# Designing a minibinder for a C_GCAxxG_C_C family protein

The target is a small protein of the C_GCAxxG_C_C family, named for a cysteine-containing sequence motif. It comes from the PVC group of bacteria, and the sequence used here may be one domain of a longer protein.

Target sequence: MPIQKVLTAYTQERLNCAQSVLRGFQDKTGISQEAIDEARAFGGGRAYEGRCGALYAALELIKSSQAKEAMIHTFIQQAGSDKCREIRKIGKLKCIDCVRLAAEELVKLSDTNFIQ

The binding site spans several helices and loops and is rich in arginine. The starting binder is a helical protein of 94 residues.

Starting binder: GAVFSSSSSSYEALRDFLDMLKSMIEDLELEDKEGKKVLKIIKKFLDNGTMSRSSFRSIKSFMRKNNLAYMLEDYIKYDLKDEEDREFFRELAN

On the target, Arg14 lies near a helix bearing Tyr10 and Thr11, with Ile96 close to Tyr10. Arg40, Arg46, Arg85 and Arg88 supply further positive charge. The binder meets this surface with helices 1 and 4, the end of helix 3 and the loop that follows it.

All structures here are predictions, and every outcome comes from assessing those models, with nothing measured. Each mutant is built on, and compared with, the best design so far, called the template.

## Helices 1 and 4 and the loop at Arg14

The first mutant, Tyr70→Glu with Tyr78→Arg, is predicted to bind far worse. In the template, Tyr70 rests against the target's Arg14, and Tyr78 against its Arg40, Ala41 and Arg46. The mutant cannot be placed reliably on the target, so its contacts are unknown. Removing the aromatic rings and bringing a positive charge toward arginines are plausible causes, but their effects cannot be separated.

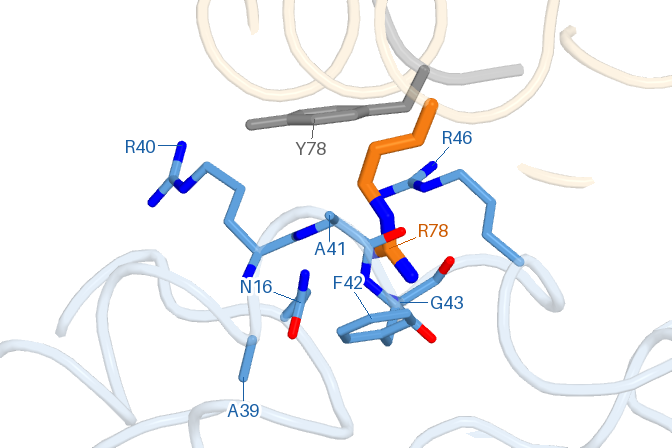
Tyr78→Arg, laid onto the template's pose near the target's Arg40, Ala41 and Arg46, with the old side chain gray, the new one orange and target residues blue. Throughout, dashed lines are the polar contacts of just the one model drawn; the text goes by what most predictions agree on, which may be fewer bonds.

Asp19→Glu with Asn67→Phe gives a predicted loss. Asp19, on helix 1, forms a salt bridge with the target's Arg88, whereas the longer glutamate finds no stable partner. In the loop, Asn67 lies against the target's Arg14 and makes a backbone hydrogen bond to it, but phenylalanine only grazes that residue. A new contact between the binder's Leu28 and Arg14 apparently does not compensate.

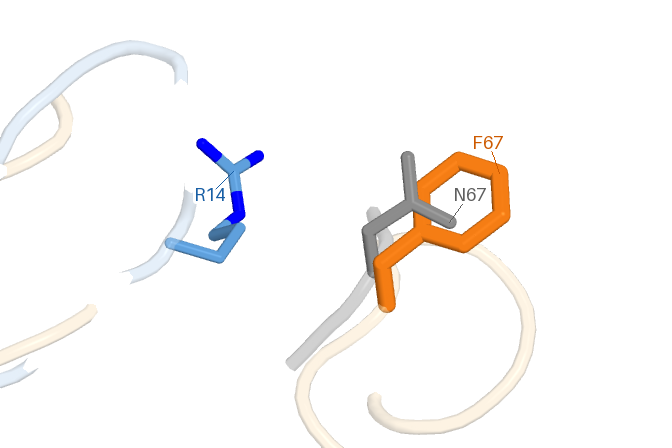
Asn67→Phe beside the target's Arg14.

Pairing Leu28→Phe with Asp74→Gln brings a large predicted loss. Leu28 of helix 1 sits against the target's Thr11, and Asp74 of helix 4 forms a salt bridge with its Arg40. No dependable model of the complex emerges. Glutamine lacks the charge for that bridge and phenylalanine needs more room than leucine, so either could be responsible.

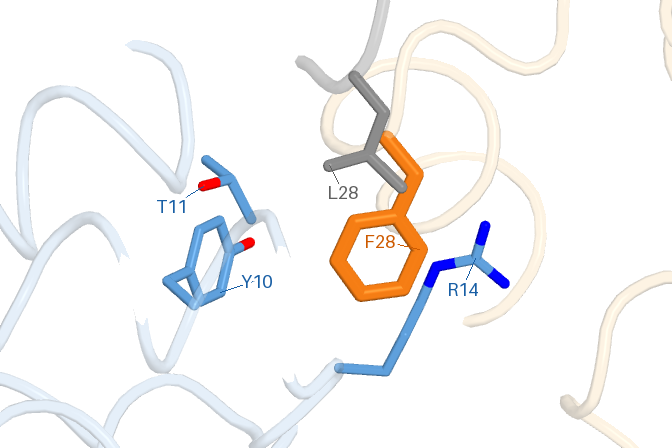
Leu28→Phe near the target's Tyr10, Thr11 and Arg14.

The mutant carrying Phe62→Leu and Asp79→Ser is predicted to bind better. Position 62, in helix 3, has no lasting target contact with either side chain. On helix 4, Asp79's salt bridges with the target's Arg46 and Arg85 give way to a hydrogen bond from serine to Arg46, and the binder's Met20 now settles against the target's Gly44. A smaller residue may let the surfaces fit more closely, though Leu62 could also contribute from within the binder. Both mutations enter the template.

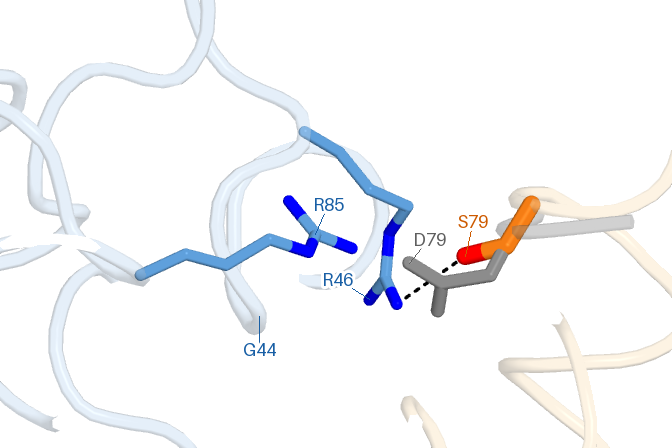
Asp79→Ser with the target's Gly44, Arg46 and Arg85.

## Helix 1 at Arg85, Arg88 and Gly44

On its own, Asp16→Trp is predicted to bind much worse. The aspartate forms salt bridges with the target's Arg85 and Arg88. Tryptophan lies against these arginines and neighboring Cys84, and the binder's Asp19 adds a backbone hydrogen bond to Arg88, but the charge pairing at position 16 is gone. This spot appears to value a carboxylate above a large contact surface.

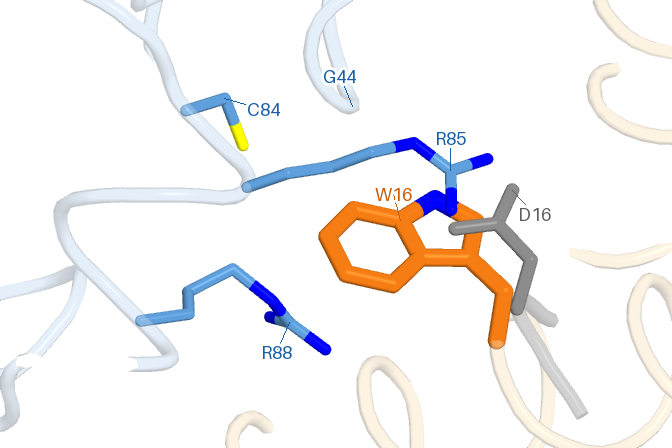
Asp16→Trp among the target's Gly44, Cys84, Arg85 and Arg88.

Met20→Tyr together with Tyr78→Asn produces a large predicted loss. In the template, Met20 touches the target's Gly44 and Tyr78 covers its Ala41 and Arg46, while the mutant has no trustworthy bound position. A rigid ring might crowd the glycine's backbone, and asparagine offers much less packing surface than tyrosine.

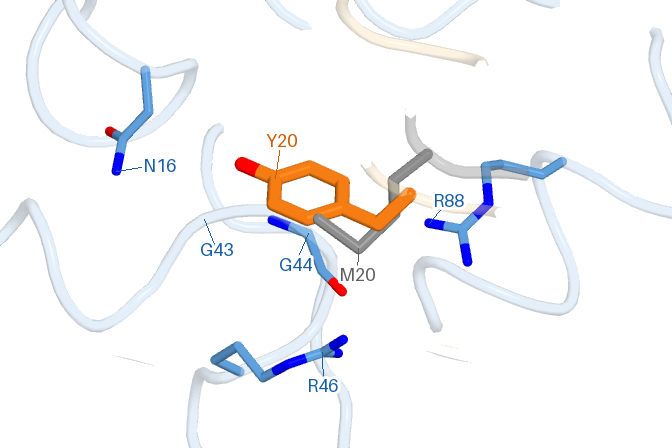
Met20→Tyr near the target's Gly43, Gly44, Arg46 and Arg88.

## Around Tyr10, Arg14 and Lys94

The single mutation Asn67→Arg yields a predicted gain. In the current template, Asn67 only brushes the target's Arg14. Arginine packs against it and reaches the backbone of the target's Gln12 to make a hydrogen bond. This brings like charges close together, but the flat guanidinium groups of arginines can stack, and the added contacts seem to outweigh any repulsion. Arg67 is carried forward.

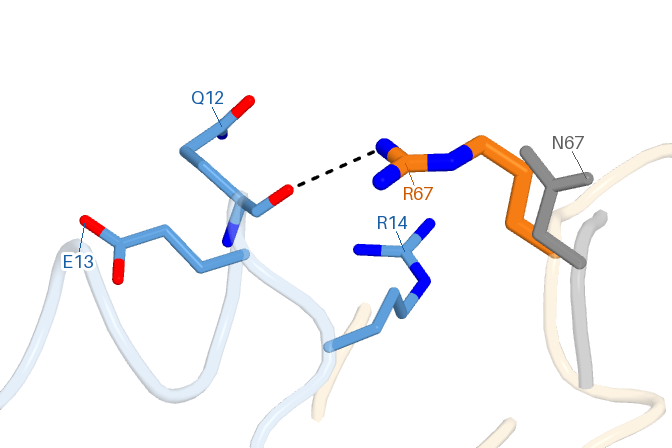
Asn67→Arg with the target's Gln12, Glu13 and Arg14.

Leu28→Phe with Arg67→Lys is predicted to bind far worse. Phenylalanine extends leucine's contact with the target's Thr11 to Tyr10 and Arg14, while the binder's Asp27 stops packing against Tyr10. Lysine keeps the positive charge but loses the bond to the target's Gln12 and hardly meets Arg14. The ring may disturb its neighbors, and charge alone may be insufficient at position 67.

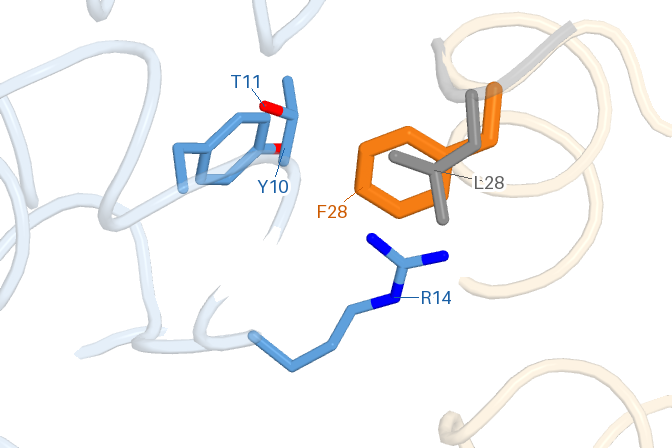
Leu28→Phe beside the target's Tyr10, Thr11 and Arg14.

Ser23→Gln with Tyr70→Asn leaves predicted binding about the same. Ser23, on helix 1, scarcely reaches the target's Arg88 and Cys95, whereas glutamine lies against Lys94 and Cys95 and hydrogen-bonds to the latter's backbone. Asn70 replaces the tyrosine's packing on the target's Arg14 with faint contacts to Arg14 and Arg40. The effects may cancel, or both may be small. Neither mutation is kept.

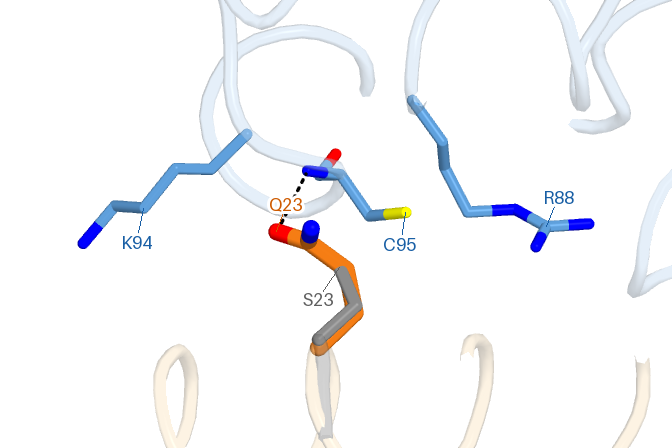
Ser23→Gln near the target's Arg88, Lys94 and Cys95.

Combining Ser23→Gln with Met24→Arg gives a predicted gain. This time Gln23 simply rests against the target's Lys94. Arg24 preserves methionine's packing on the target's Tyr10 and adds hydrogen bonds to the backbone of Tyr10 and Leu15, although the binder's Tyr78 loses touch with Arg40. Arginine's aliphatic stem and hydrogen-donating tip suit a spot offering both a ring and backbone oxygens, but the gain belongs to the pair of mutations. Both join the template.

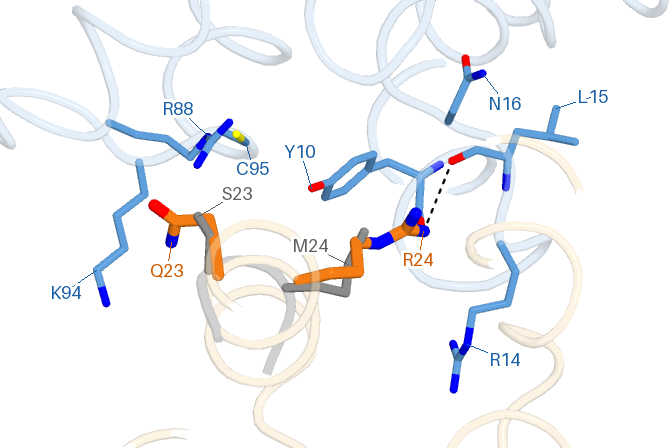
Met24→Arg and Ser23→Gln with the target's Tyr10, Leu15, Lys94 and Cys95.

Asp27→Tyr with Ser79→Trp results in a large predicted loss. Asp27 packs against the target's Tyr10 and Ile96 and hydrogen-bonds to Tyr10 and the Ile96 backbone. Tyrosine keeps the packing and reaches Thr11, but forfeits those bonds. Trp79 exchanges serine's hydrogen bond with the target's Arg46 for one to the Gly43 backbone, and spreads over Gly44, Gly45, Arg46 and Arg85. Broader contact apparently cannot make up for the lost polar pairings or the added bulk.

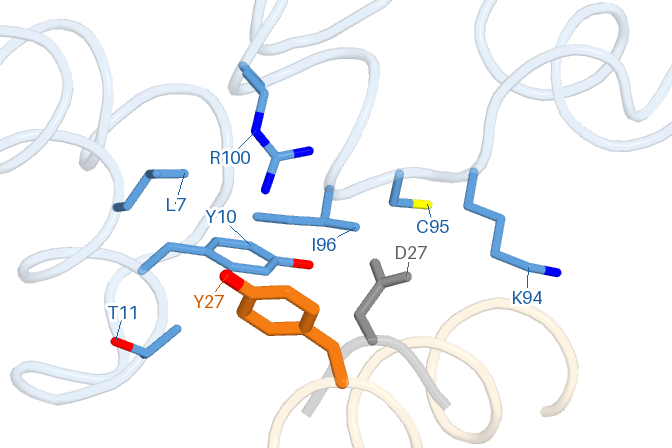
Asp27→Tyr among the target's Tyr10, Thr11 and Ile96.

The mutant with Arg24→Met and Asn66→Ser is predicted to bind worse. Methionine still touches the target's Tyr10 but cannot bond to the Tyr10 and Leu15 backbone. Ser66, in helix 3, retains asparagine's backbone hydrogen bond to the target's Arg14. Elsewhere, the binder's Tyr78 regains Arg40, while Leu28 loses its packing on Arg14 and Tyr70 its bond to that residue's backbone. This fits a useful role for Arg24, without clearing Ser66 of a share in the loss.

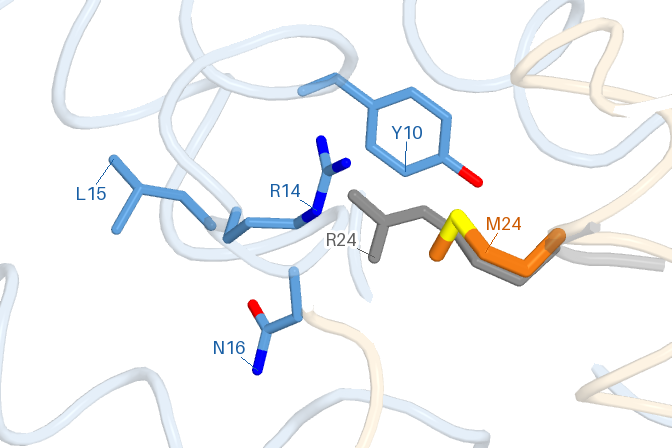
Arg24→Met near the target's Tyr10, Arg14, Leu15 and Asn16.

Arg24→Leu with Asp74→Leu is predicted to bind much worse. The models no longer settle on a credible complex. Leucine's side chain can reproduce neither Arg24's bonds to the backbone of the target's Tyr10 and Leu15 nor Asp74's salt bridge with its Arg40, so polar anchors are presumably lost on helices 1 and 4 at once.

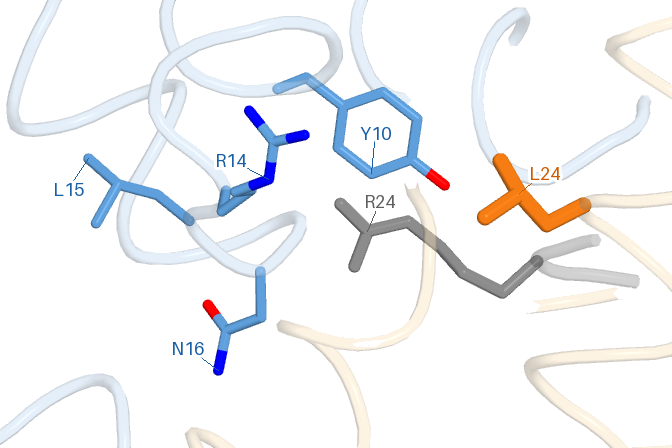
Arg24→Leu near the target's Tyr10, Arg14, Leu15 and Asn16.

Leu68→Ala alone causes a large predicted loss. This helix 4 leucine makes only marginal contact with the target's Arg14, and alanine makes no consistent contact. The wider effect is more telling: the binder's Leu28, Asn66 and Tyr70 all lose interactions with Arg14. Leu68 probably supports the local structure that holds these residues in place.

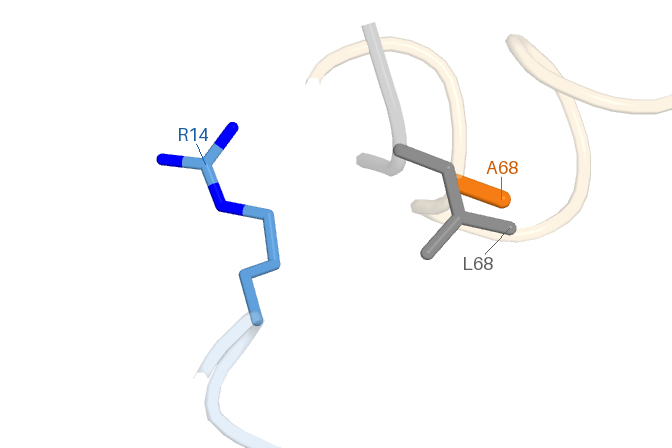
Leu68→Ala near the target's Arg14.

## Helices 1, 4 and 5

Met20→Gln makes little difference to predicted binding. Glutamine meets the target's Gly44 as methionine does, though the binder's Asp16 no longer packs against Arg85. A flexible side chain of about this length seems adequate whether polar or not. The template keeps Met20.

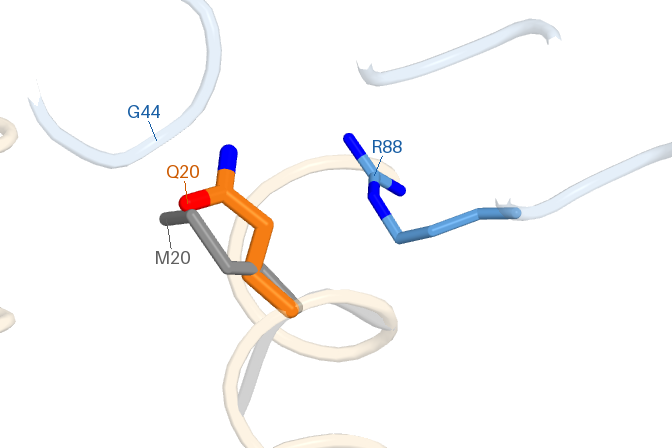
Met20→Gln with the target's Gly44 and Arg88.

Predicted binding is essentially unchanged by Glu84→Lys. Neither side chain at this helix 5 position has a persistent target contact, which probably explains why a charge reversal is tolerated opposite such a positive site. The mutation is not kept.

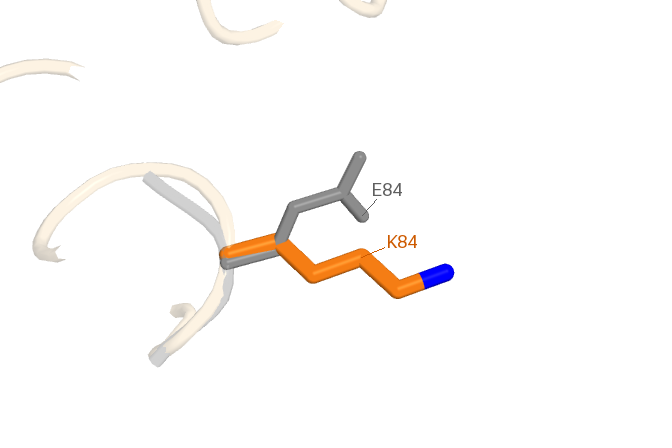
Glu84→Lys, with no target residue close enough to be drawn.

Asp19→Leu with Glu73→Met gives a predicted loss. Asp19's salt bridge with the target's Arg88 shrinks to a glancing contact, and Glu73's bridge from helix 4 to the target's Arg40 disappears. The binder's Asp16 also stops packing against Arg85. Uncharged side chains seem poor partners for these arginines, though the cost of each mutation is unknown.

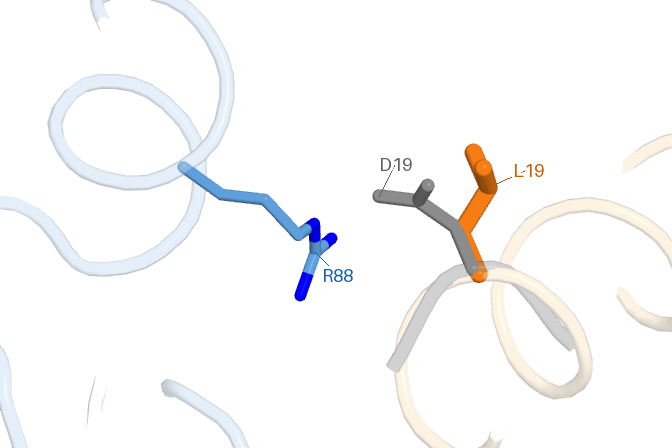
Asp19→Leu beside the target's Arg88.

## The whole interface

The best design carries Ser23→Gln, Met24→Arg, Phe62→Leu, Asn67→Arg and Asp79→Ser. It is predicted to bind far better than the starting binder, and its interface is modelled with confidence.

Final binder: GAVFSSSSSSYEALRDFLDMLKQRIEDLELEDKEGKKVLKIIKKFLDNGTMSRSSFRSIKSLMRKNRLAYMLEDYIKYSLKDEEDREFFRELAN

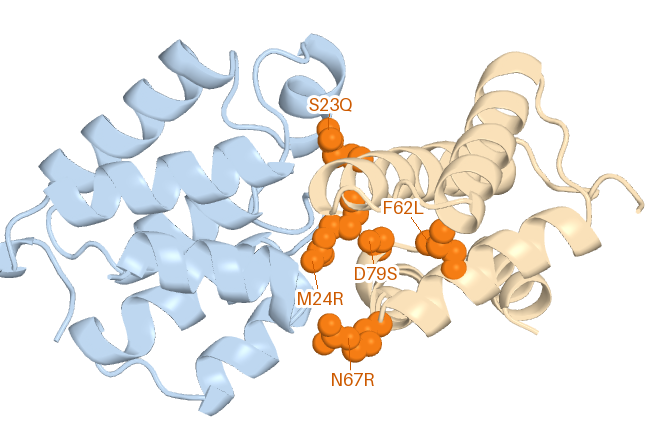
The final complex, with the target pale blue, the binder pale orange and the side chains that differ from the start shown as orange spheres.

The predictions favor acidic binder residues opposite the target's arginines: Asp16 at Arg85 and Arg88, Asp19 at Arg88, and Glu73 and Asp74 at Arg40. Only Asp16 is tested alone. The rule has limits, since the design with a small, neutral Ser79 facing Arg46 is preferred to its aspartate-bearing predecessor.

Around the target's Tyr10 and Arg14, the models favor side chains that both pack and hydrogen-bond to the target's backbone. Binder Arg67 is the clearest case, with Arg24 and Asp27 supported by double mutants. Leucine at 68 appears to hold this region together, alongside the binder's Leu28, Asn66 and Tyr70. The preferred design also keeps Tyr78 over the target's Ala41 and Arg46, and Gln23 against its Lys94. Position 20 accepts methionine or glutamine, and position 84 tolerates either charge.

The predictions argue against shrinking Leu68, replacing Tyr78, or trading polar anchors for hydrophobic side chains. They also discourage adding aromatic bulk: every mutant that introduces a ring, at binder position 16, 20, 27, 28, 67 or 79, is predicted to bind worse, though most carry a second mutation.